Mutating a minibinder against the general stress protein CsbD

The target is CsbD from Methylobacterium, or possibly one domain of it: MSSTTDKIKGLANEAVGNVKQGIGNVTDNDKLKAEGKAQELKGETQKTVGDAKDGVKNAADTVKSKL

The starting design is a minibinder of 88 residues: DSIDHFSPRVQRAILKVRRIDPRIARRIVRLGNSENPYVADAAKYIAVYAAEHTRGLSPARLRMVMKTVLATLDKLDELDALAKAANQ

Here is the predicted structure of the unmutated complex.
Amino acid sequence: MSSTTDKIKGLANEAVGNVKQGIGNVTDNDKLKAEGKAQELKGETQKTVGDAKDGVKNAADTVKSKL
Amino acid sequence: DSIDHFSPRVQRAILKVRRIDPRIARRIVRLGNSENPYVADAAKYIAVYAAEHTRGLSPARLRMVMKTVLATLDKLDELDALAKAANQ
Repeated sequence: MSSTTDKIKGLANEAVGNVKQGIGNVTDNDKLKAEGKAQELKGETQKTVGDAKDGVKNAADTVKSKL
Repeated sequence: DSIDHFSPRVQRAILKVRRIDPRIARRIVRLGNSENPYVADAAKYIAVYAAEHTRGLSPARLRMVMKTVLATLDKLDELDALAKAANQ
């Protein structure tokens, strides 16, 4: 179902954000910490918006800008 | 699992990770070949980010980074399994 795909997308973004924050913390990189936090929050929003499948597709373009 | 279809940047990153911990590199390769594009792209991105931001770290700091990477790969493995079950 597309809602499971949206949940996986959000959780994958959250995971990448966590790595950015972890590496940023180890390397004292404030820009990296901020980027990781923003991506984590984006992933959390995507995970909790089960009914907004079309909105998640638009957000997929933003994820592509990183991947 | 092959990495020949990954970008050169991703391939170089995986090789750098392999020098640090070959088990982590094998997991990244497997996840980078996931049928779910979000899982695959996340694994590739983690490899690139780790390889590019761990240059020159002390052994202690490098271990801290790789511990974070490991925890994230565990999460991606769970997502990959969920994606496979959902796509059936």

The site is a mostly helical stretch of the target. Its Ile8, Leu11, Ala12, Ala15, Val16, Val19, Ile23 and Val26 form a long nonpolar stripe, bordered by polar and charged side chains. The starting binder covers this stripe with its third and fourth helices and the loop between them.

All structures here are computed, and every gain or loss in binding is a prediction, with no measurement behind it. Mutations are always in the binder, and each variant is compared with the baseline, meaning the best design up to that point.

1. What happens when Thr72→Asn and Leu79→Ala are made together in the fourth helix? Result: The variant is predicted to bind far more tightly. Asn72 keeps the threonine's contacts with target Ala15 and Val19 and adds a hydrogen bond to target Asn18. Ala79 stays on target Leu11 while trading Ala12 for Ile8. Binder Ala42 and Ile46 gain contacts along the stripe, although Tyr38 leaves target Thr5 and Arg61 loses its hydrogen bond to the backbone of target Val26. The new amide pairing and a closer fit may both help. Both mutations enter the baseline.

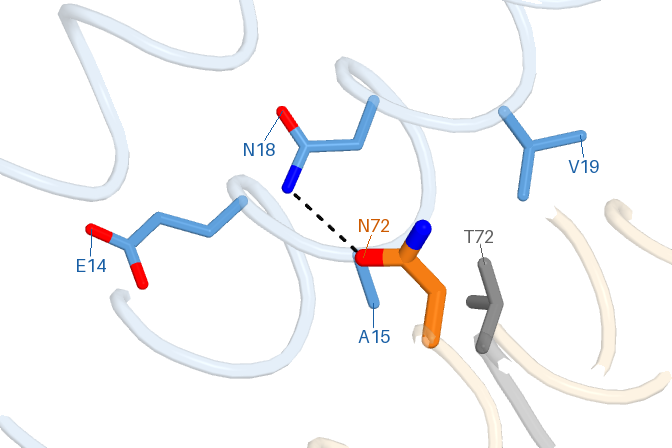
Thr72→Asn beside target Glu14, Ala15, Asn18 and Val19, with the old side chain gray, the new one orange and target residues blue. Dashes in these pictures mark polar contacts in a single prediction; the discussion ignores those that don't recur across predictions.

2. How does the binder respond to exchanging isomers, with Ile46→Leu and Leu76→Ile? Result: The pair is computed to be strongly unfavorable. In the baseline, Ile46 rests on target Ala15, Val16 and Val19, and Leu76 on target Ala12 and Ala15. The variant cannot be placed reliably on the target, so its contacts are unknown. Since size is unchanged, branching probably matters at one or both positions.

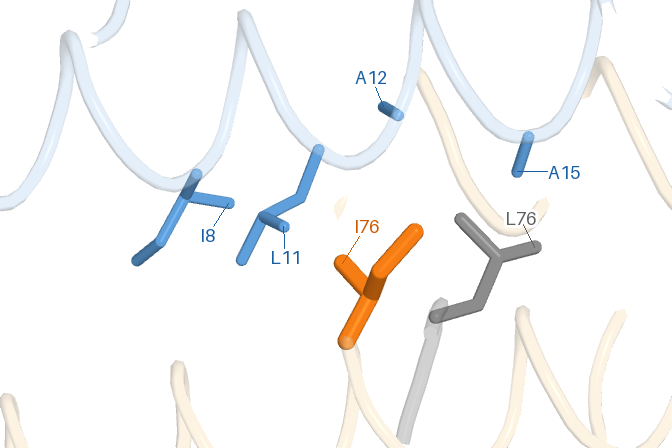
Leu76→Ile near target Ile8, Leu11, Ala12 and Ala15.

3. What do the aromatic rings of Thr68→Tyr and Asn72→Phe bring? Result: This design is predicted to bind much more weakly. Binder Thr68 only grazes target Asn18, Val19 and Gly22, while Asn72 is hydrogen bonded to target Asn18. Phenylalanine cannot make that bond, and the rings may crowd the target helix, though there is no dependable model of the complex to confirm it.

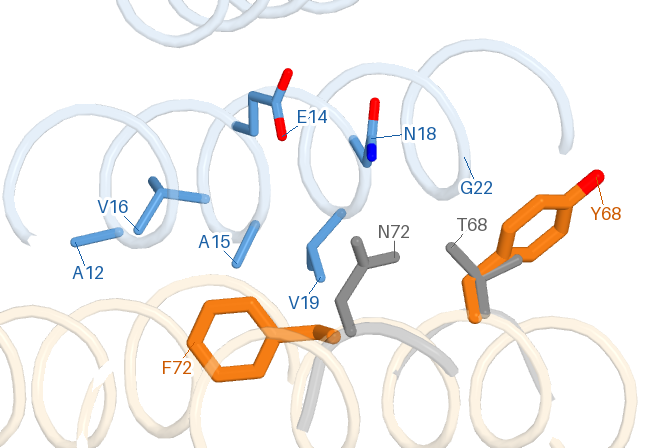
Thr68→Tyr and Asn72→Phe overlaid on the baseline pose, near target Ala15, Asn18, Val19 and Gly22.

4. Does combining Asn72→Asp with Ala79→Met help or hurt? Result: The combination is computed to be highly unfavorable, and no clear binding arrangement emerges. Aspartate resembles asparagine in shape, but it would put a charge against target Ala15 and Val19, close to Glu14. Methionine needs more room than alanine beside target Ile8 and Leu11. Either could be responsible.

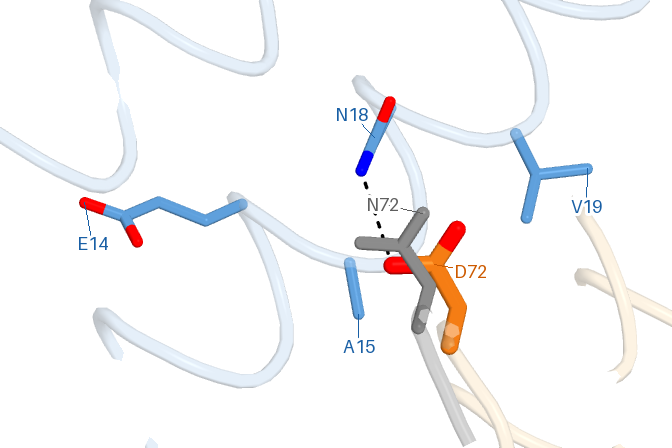
Asn72→Asp with target Glu14, Ala15, Asn18 and Val19.

5. What follows from replacing two charged residues, through Lys75→Gln and Glu78→Phe? Result: The binder is predicted to bind far more weakly. In the baseline, Lys75 touches target Ala15 and forms a salt bridge with target Glu14, and Glu78 lies against target Leu11. Glutamine cannot keep the ionic pairing, and phenylalanine may fit poorly at 78. With the variant's position uncertain, this pair alone cannot separate those explanations.

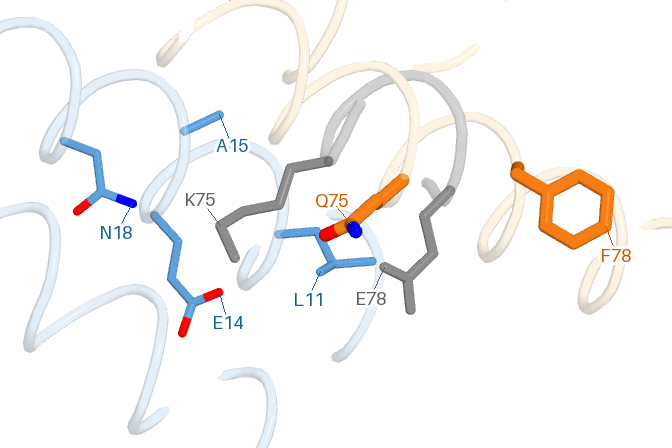
Lys75→Gln and Glu78→Phe superimposed on the baseline pose, with target Leu11, Glu14, Ala15 and Asn18.

6. How do Tyr38→Arg and Arg61→His, at opposite ends of the interface, affect binding? Result: Together they are computed to be unfavorable. Tyr38 lies against target Ile8 and Lys9, whereas Arg38 keeps only Lys9 and brings a positive charge close to it. His61 touches target Val26 as the arginine does, and binder Leu57 now reaches that valine too. Repulsion from target Lys9 is a plausible cause, although the histidine may contribute.

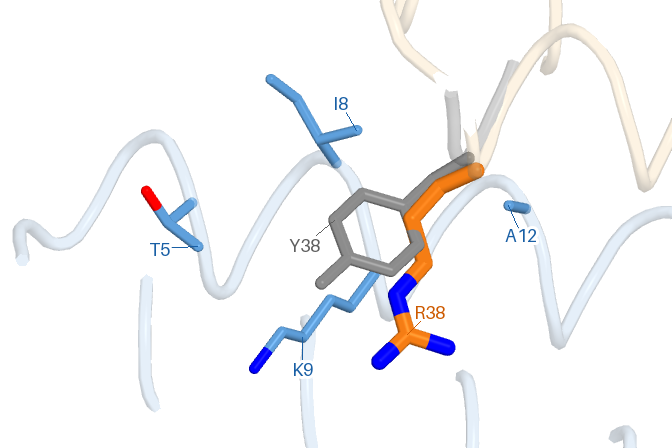
Tyr38→Arg alongside target Thr5, Ile8, Lys9 and Ala12.

7. What if each contacting helix receives a phenylalanine, through Ile46→Phe and Asn72→Phe? Result: The variant is predicted to bind much more weakly, and its placement is unresolved. Both original residues meet target Ala15 and Val19, so the larger rings might compete for the same space. The side-chain hydrogen bond to target Asn18 is again impossible.

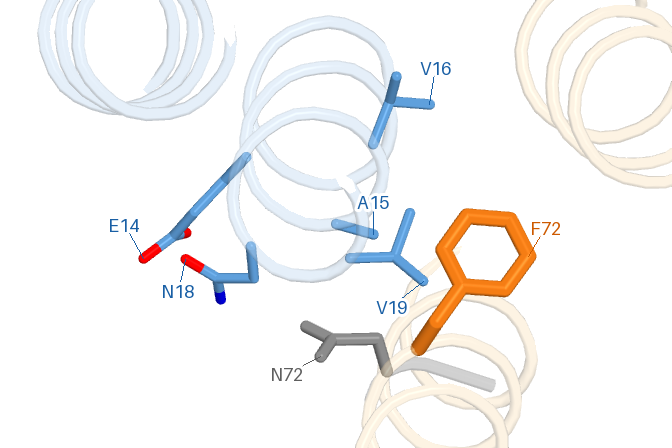
Asn72→Phe facing target Glu14, Ala15, Val16, Asn18 and Val19.

8. What is the effect of the beta-branched replacements Leu76→Val and Leu82→Ile? Result: They are computed to be very unfavorable, and yield no trustworthy complex. In the baseline, Leu76 covers target Ala12 and Ala15, and Leu82 meets target Ile8. Alanines leave a shallow hollow on a helix, which leucine may reach better than a side chain that branches near the backbone. That reading also fits variant 2, though neither isolates position 76.

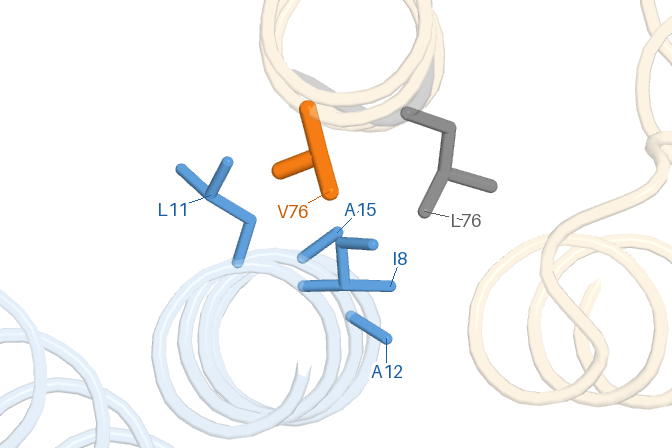
Leu76→Val laid onto the baseline pose, near target Ile8, Leu11, Ala12 and Ala15.

9. How does Leu82→Met fare on its own? Result: Predicted binding is about the same. The flexible methionine keeps target Ile8 and extends to Lys7 and Leu11. Hydrogen bonds also appear from binder Tyr49 to target Lys20 and from binder Arg61 to the backbone of target Val26. The added contacts bring no clear benefit, for reasons the structure does not reveal, and Leu82 stays.

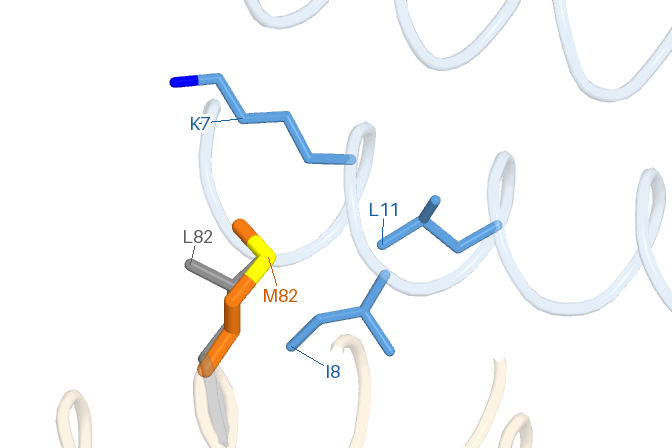
Leu82→Met next to target Lys7, Ile8 and Leu11.

10. What comes of the neighboring mutations Tyr49→Leu and Ala50→Val in the third helix? Result: This variant is predicted to bind more tightly. Tyr49 touches target Lys20 and Leu32, while Leu49 keeps Lys20 and meets Val19 on the stripe instead of Leu32. Position 50 only brushes target Ile23 in either form. Binder Leu57 gains target Val26, and binder Ile46 loses target Ala15 and Val16. Leucine may suit this aliphatic surface better, but the valine's share is unknown. Both are carried into the baseline.

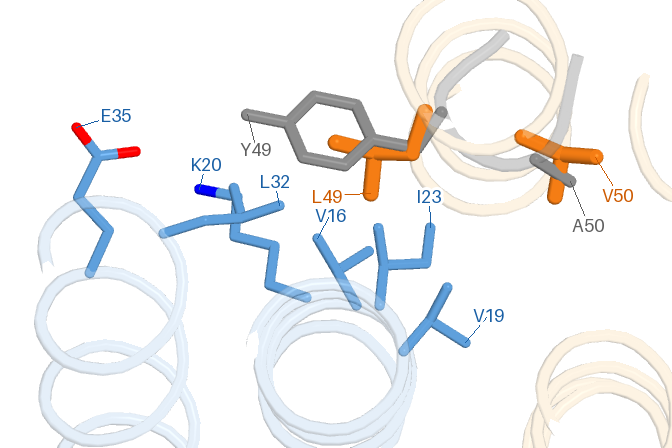
Tyr49→Leu and Ala50→Val with target Val19, Lys20, Ile23 and Leu32.

11. Where does pairing Lys75→Gly with Leu82→Ile lead? Result: The pair is computed to be roughly neutral and is not kept. Lys75 contacts target Leu11, Glu14 and Ala15, whereas glycine only skims Leu11 and gives up the salt bridge. Ile82 holds target Ile8 as leucine does, and binder Leu57 slips off target Val26. The salt bridge thus seems dispensable, and suspicion for the losses in variants 5 and 8 shifts toward Glu78→Phe and Leu76→Val.

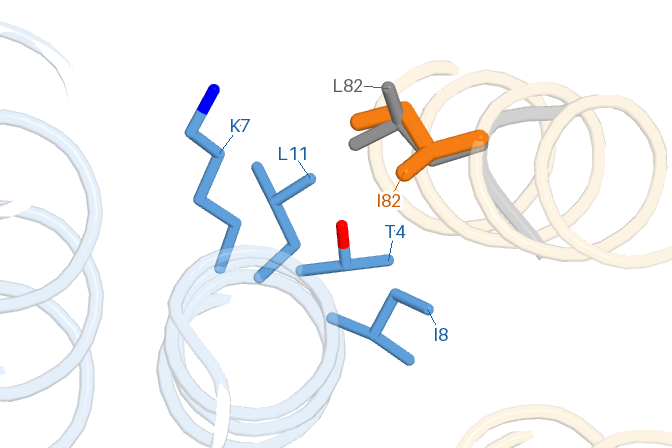
Leu82→Ile beside target Thr4, Lys7, Ile8 and Leu11.

12. What about Leu57→Tyr in the loop, together with Asn72→Leu? Result: The design is predicted to bind far more weakly, with no convincing docked structure. Baseline Leu57 sits on target Val26 and Thr27, where a tyrosine might fit awkwardly. Leucine at 72 is close to asparagine in size but cannot hydrogen bond to target Asn18, which suggests that this position depends on polarity as well as size.

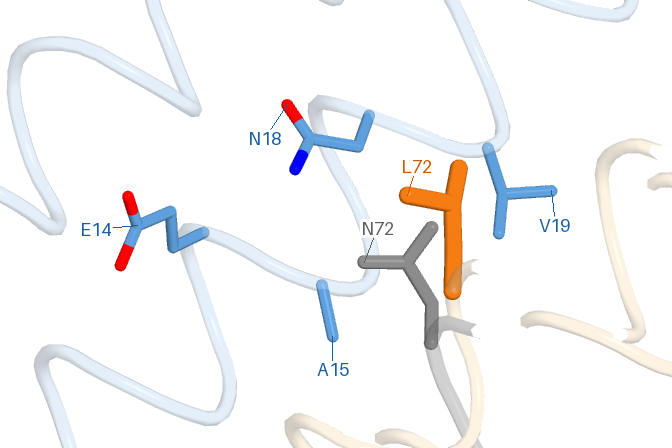
Asn72→Leu opposite target Glu14, Ala15, Asn18 and Val19.

13. How does the fourth helix take to Arg61→Met and Ala79→Tyr? Result: These mutations are computed to be unfavorable. Position 61 still touches target Val26, and position 79 still touches target Leu11. The losses lie elsewhere, as binder Leu57, Val69 and Lys75 part from target Val26, Val19 and Ala15, respectively. A bulky residue at 79 may prop the helices apart, which would agree with variants 1 and 4.

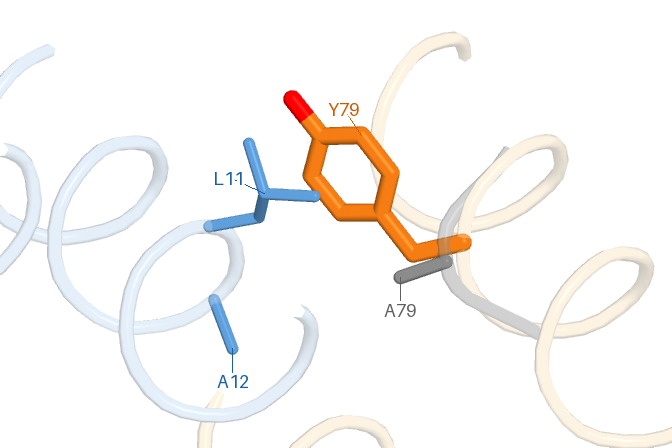
Ala79→Tyr near target Leu11 and Ala12, with the baseline binder laid onto the variant's pose.

14. What does the single mutation Tyr45→Asp do in the third helix? Result: The variant is predicted to bind more tightly. Tyrosine lies against target Val16 and Lys20, while aspartate retains only Val16, so the contacts do not explain the gain. A negative charge near target Lys20 could offer longer-range attraction, but no salt bridge is seen. Asp45 joins the baseline.

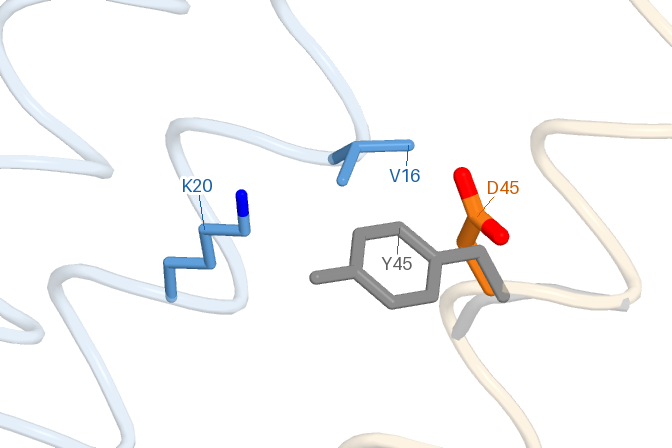
Tyr45→Asp with target Val16 and Lys20.

15. What happens when Tyr38→Phe removes a hydroxyl and Leu82→Gly removes a side chain? Result: The change is computed to be unfavorable. Phe38 keeps target Lys9 and adds Thr5, but Gly82 hardly reaches target Ile8, which leucine covers. Binder Lys75 and Glu78 also lose their packing against target Glu14 and Leu11, respectively. Glycine is the likelier cause, since it removes nonpolar surface and tends to loosen helices, though it is not tested alone.

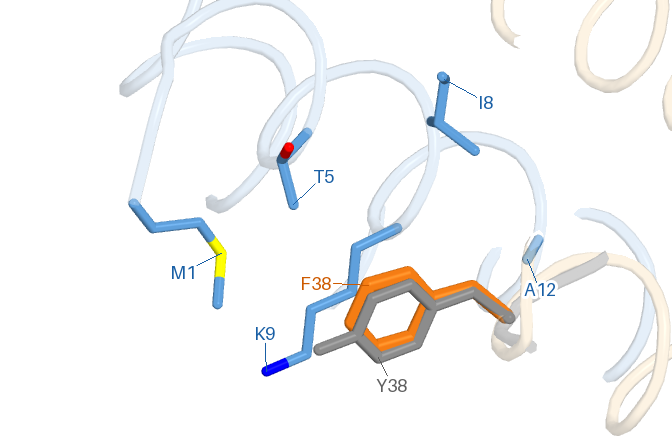
Tyr38→Phe among target Met1, Thr5, Ile8, Lys9 and Ala12.

16. Does Met64→Phe, early in the fourth helix, shift the balance either way? Result: The variant is predicted to bind about as tightly as the baseline. The ring keeps methionine's contact with target Val26 and adds Gly22, while binder Val65 loses its contact with that valine. The gain and loss may cancel, and Met64 remains.

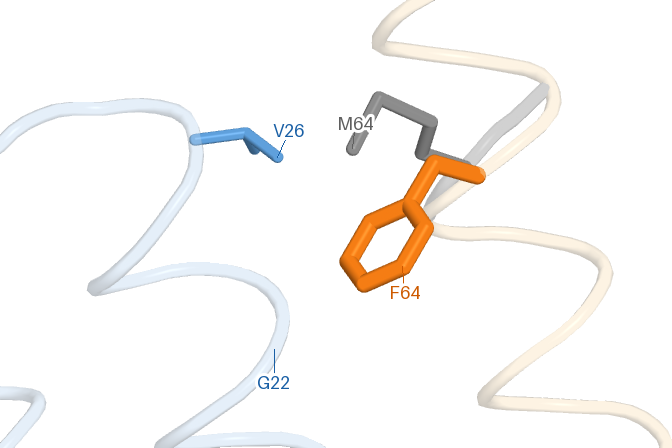
Met64→Phe beside target Gly22 and Val26.

17. How do two isoleucines, Met64→Ile and Lys75→Ile, compare with the baseline? Result: Computed binding is essentially unchanged, and neither is adopted. Ile64 still meets target Val26. Ile75 preserves the lysine's contacts with target Leu11 and Ala15 but loses Glu14. As in variant 11, the salt bridge appears to add little, perhaps because water competes for both charges.

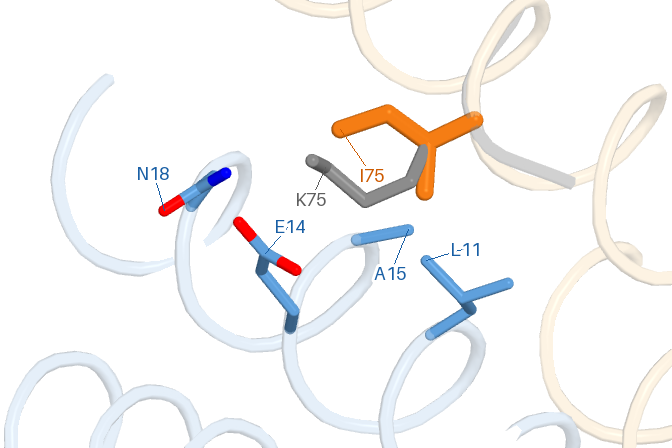
Lys75→Ile near target Leu11, Glu14, Ala15 and Asn18.

The best design overall is variant 14, which carries Tyr45→Asp, Tyr49→Leu, Ala50→Val, Thr72→Asn and Leu79→Ala. It is predicted to bind far more tightly than the starting design, and its interface is modelled with confidence.

Its sequence is: DSIDHFSPRVQRAILKVRRIDPRIARRIVRLGNSENPYVADAAKDIAVLVAEHTRGLSPARLRMVMKTVLANLDKLDEADALAKAANQ

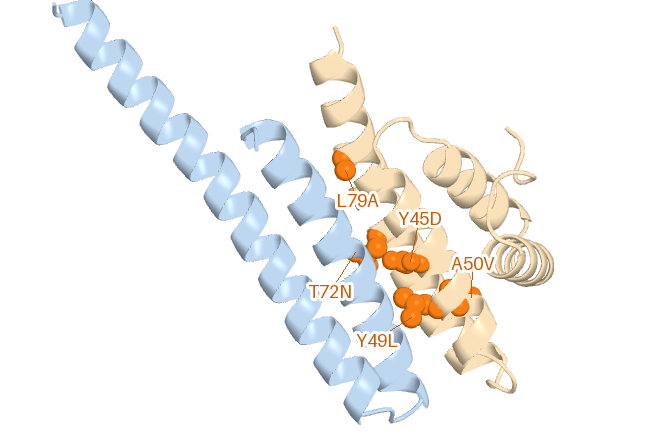
The whole final complex, with the target pale blue, the binder pale orange and the side chains that differ from the start as orange spheres.

Against this target, the predictions favor closely fitted aliphatic side chains along the nonpolar stripe. Binder Ile46, Leu49 and Val69 gather around target Val19, binder Leu76 covers target Ala12 and Ala15, and a small Ala79 sits by target Ile8 and Leu11. Binder Leu57, Met64 and Val65 cover the region around target Val26. The ends allow some freedom, with leucine, methionine or isoleucine tolerated at binder position 82 and methionine, phenylalanine or isoleucine at 64.

Among polar residues, the predictions favor a neutral amide at binder position 72, hydrogen bonded to target Asn18, and aspartate over tyrosine at 45. Only the aspartate's benefit is shown by a single mutation. The salt bridge from binder Lys75 to target Glu14 appears optional.

The binder changes to avoid all come from paired mutations, so each is an inference. The predictions disfavor replacing Asn72 with an acidic or nonpolar residue, reshaping Ile46 or Leu76, adding bulk at 78 or 79, cutting 82 down to glycine, and placing a positive charge at 38 beside target Lys9.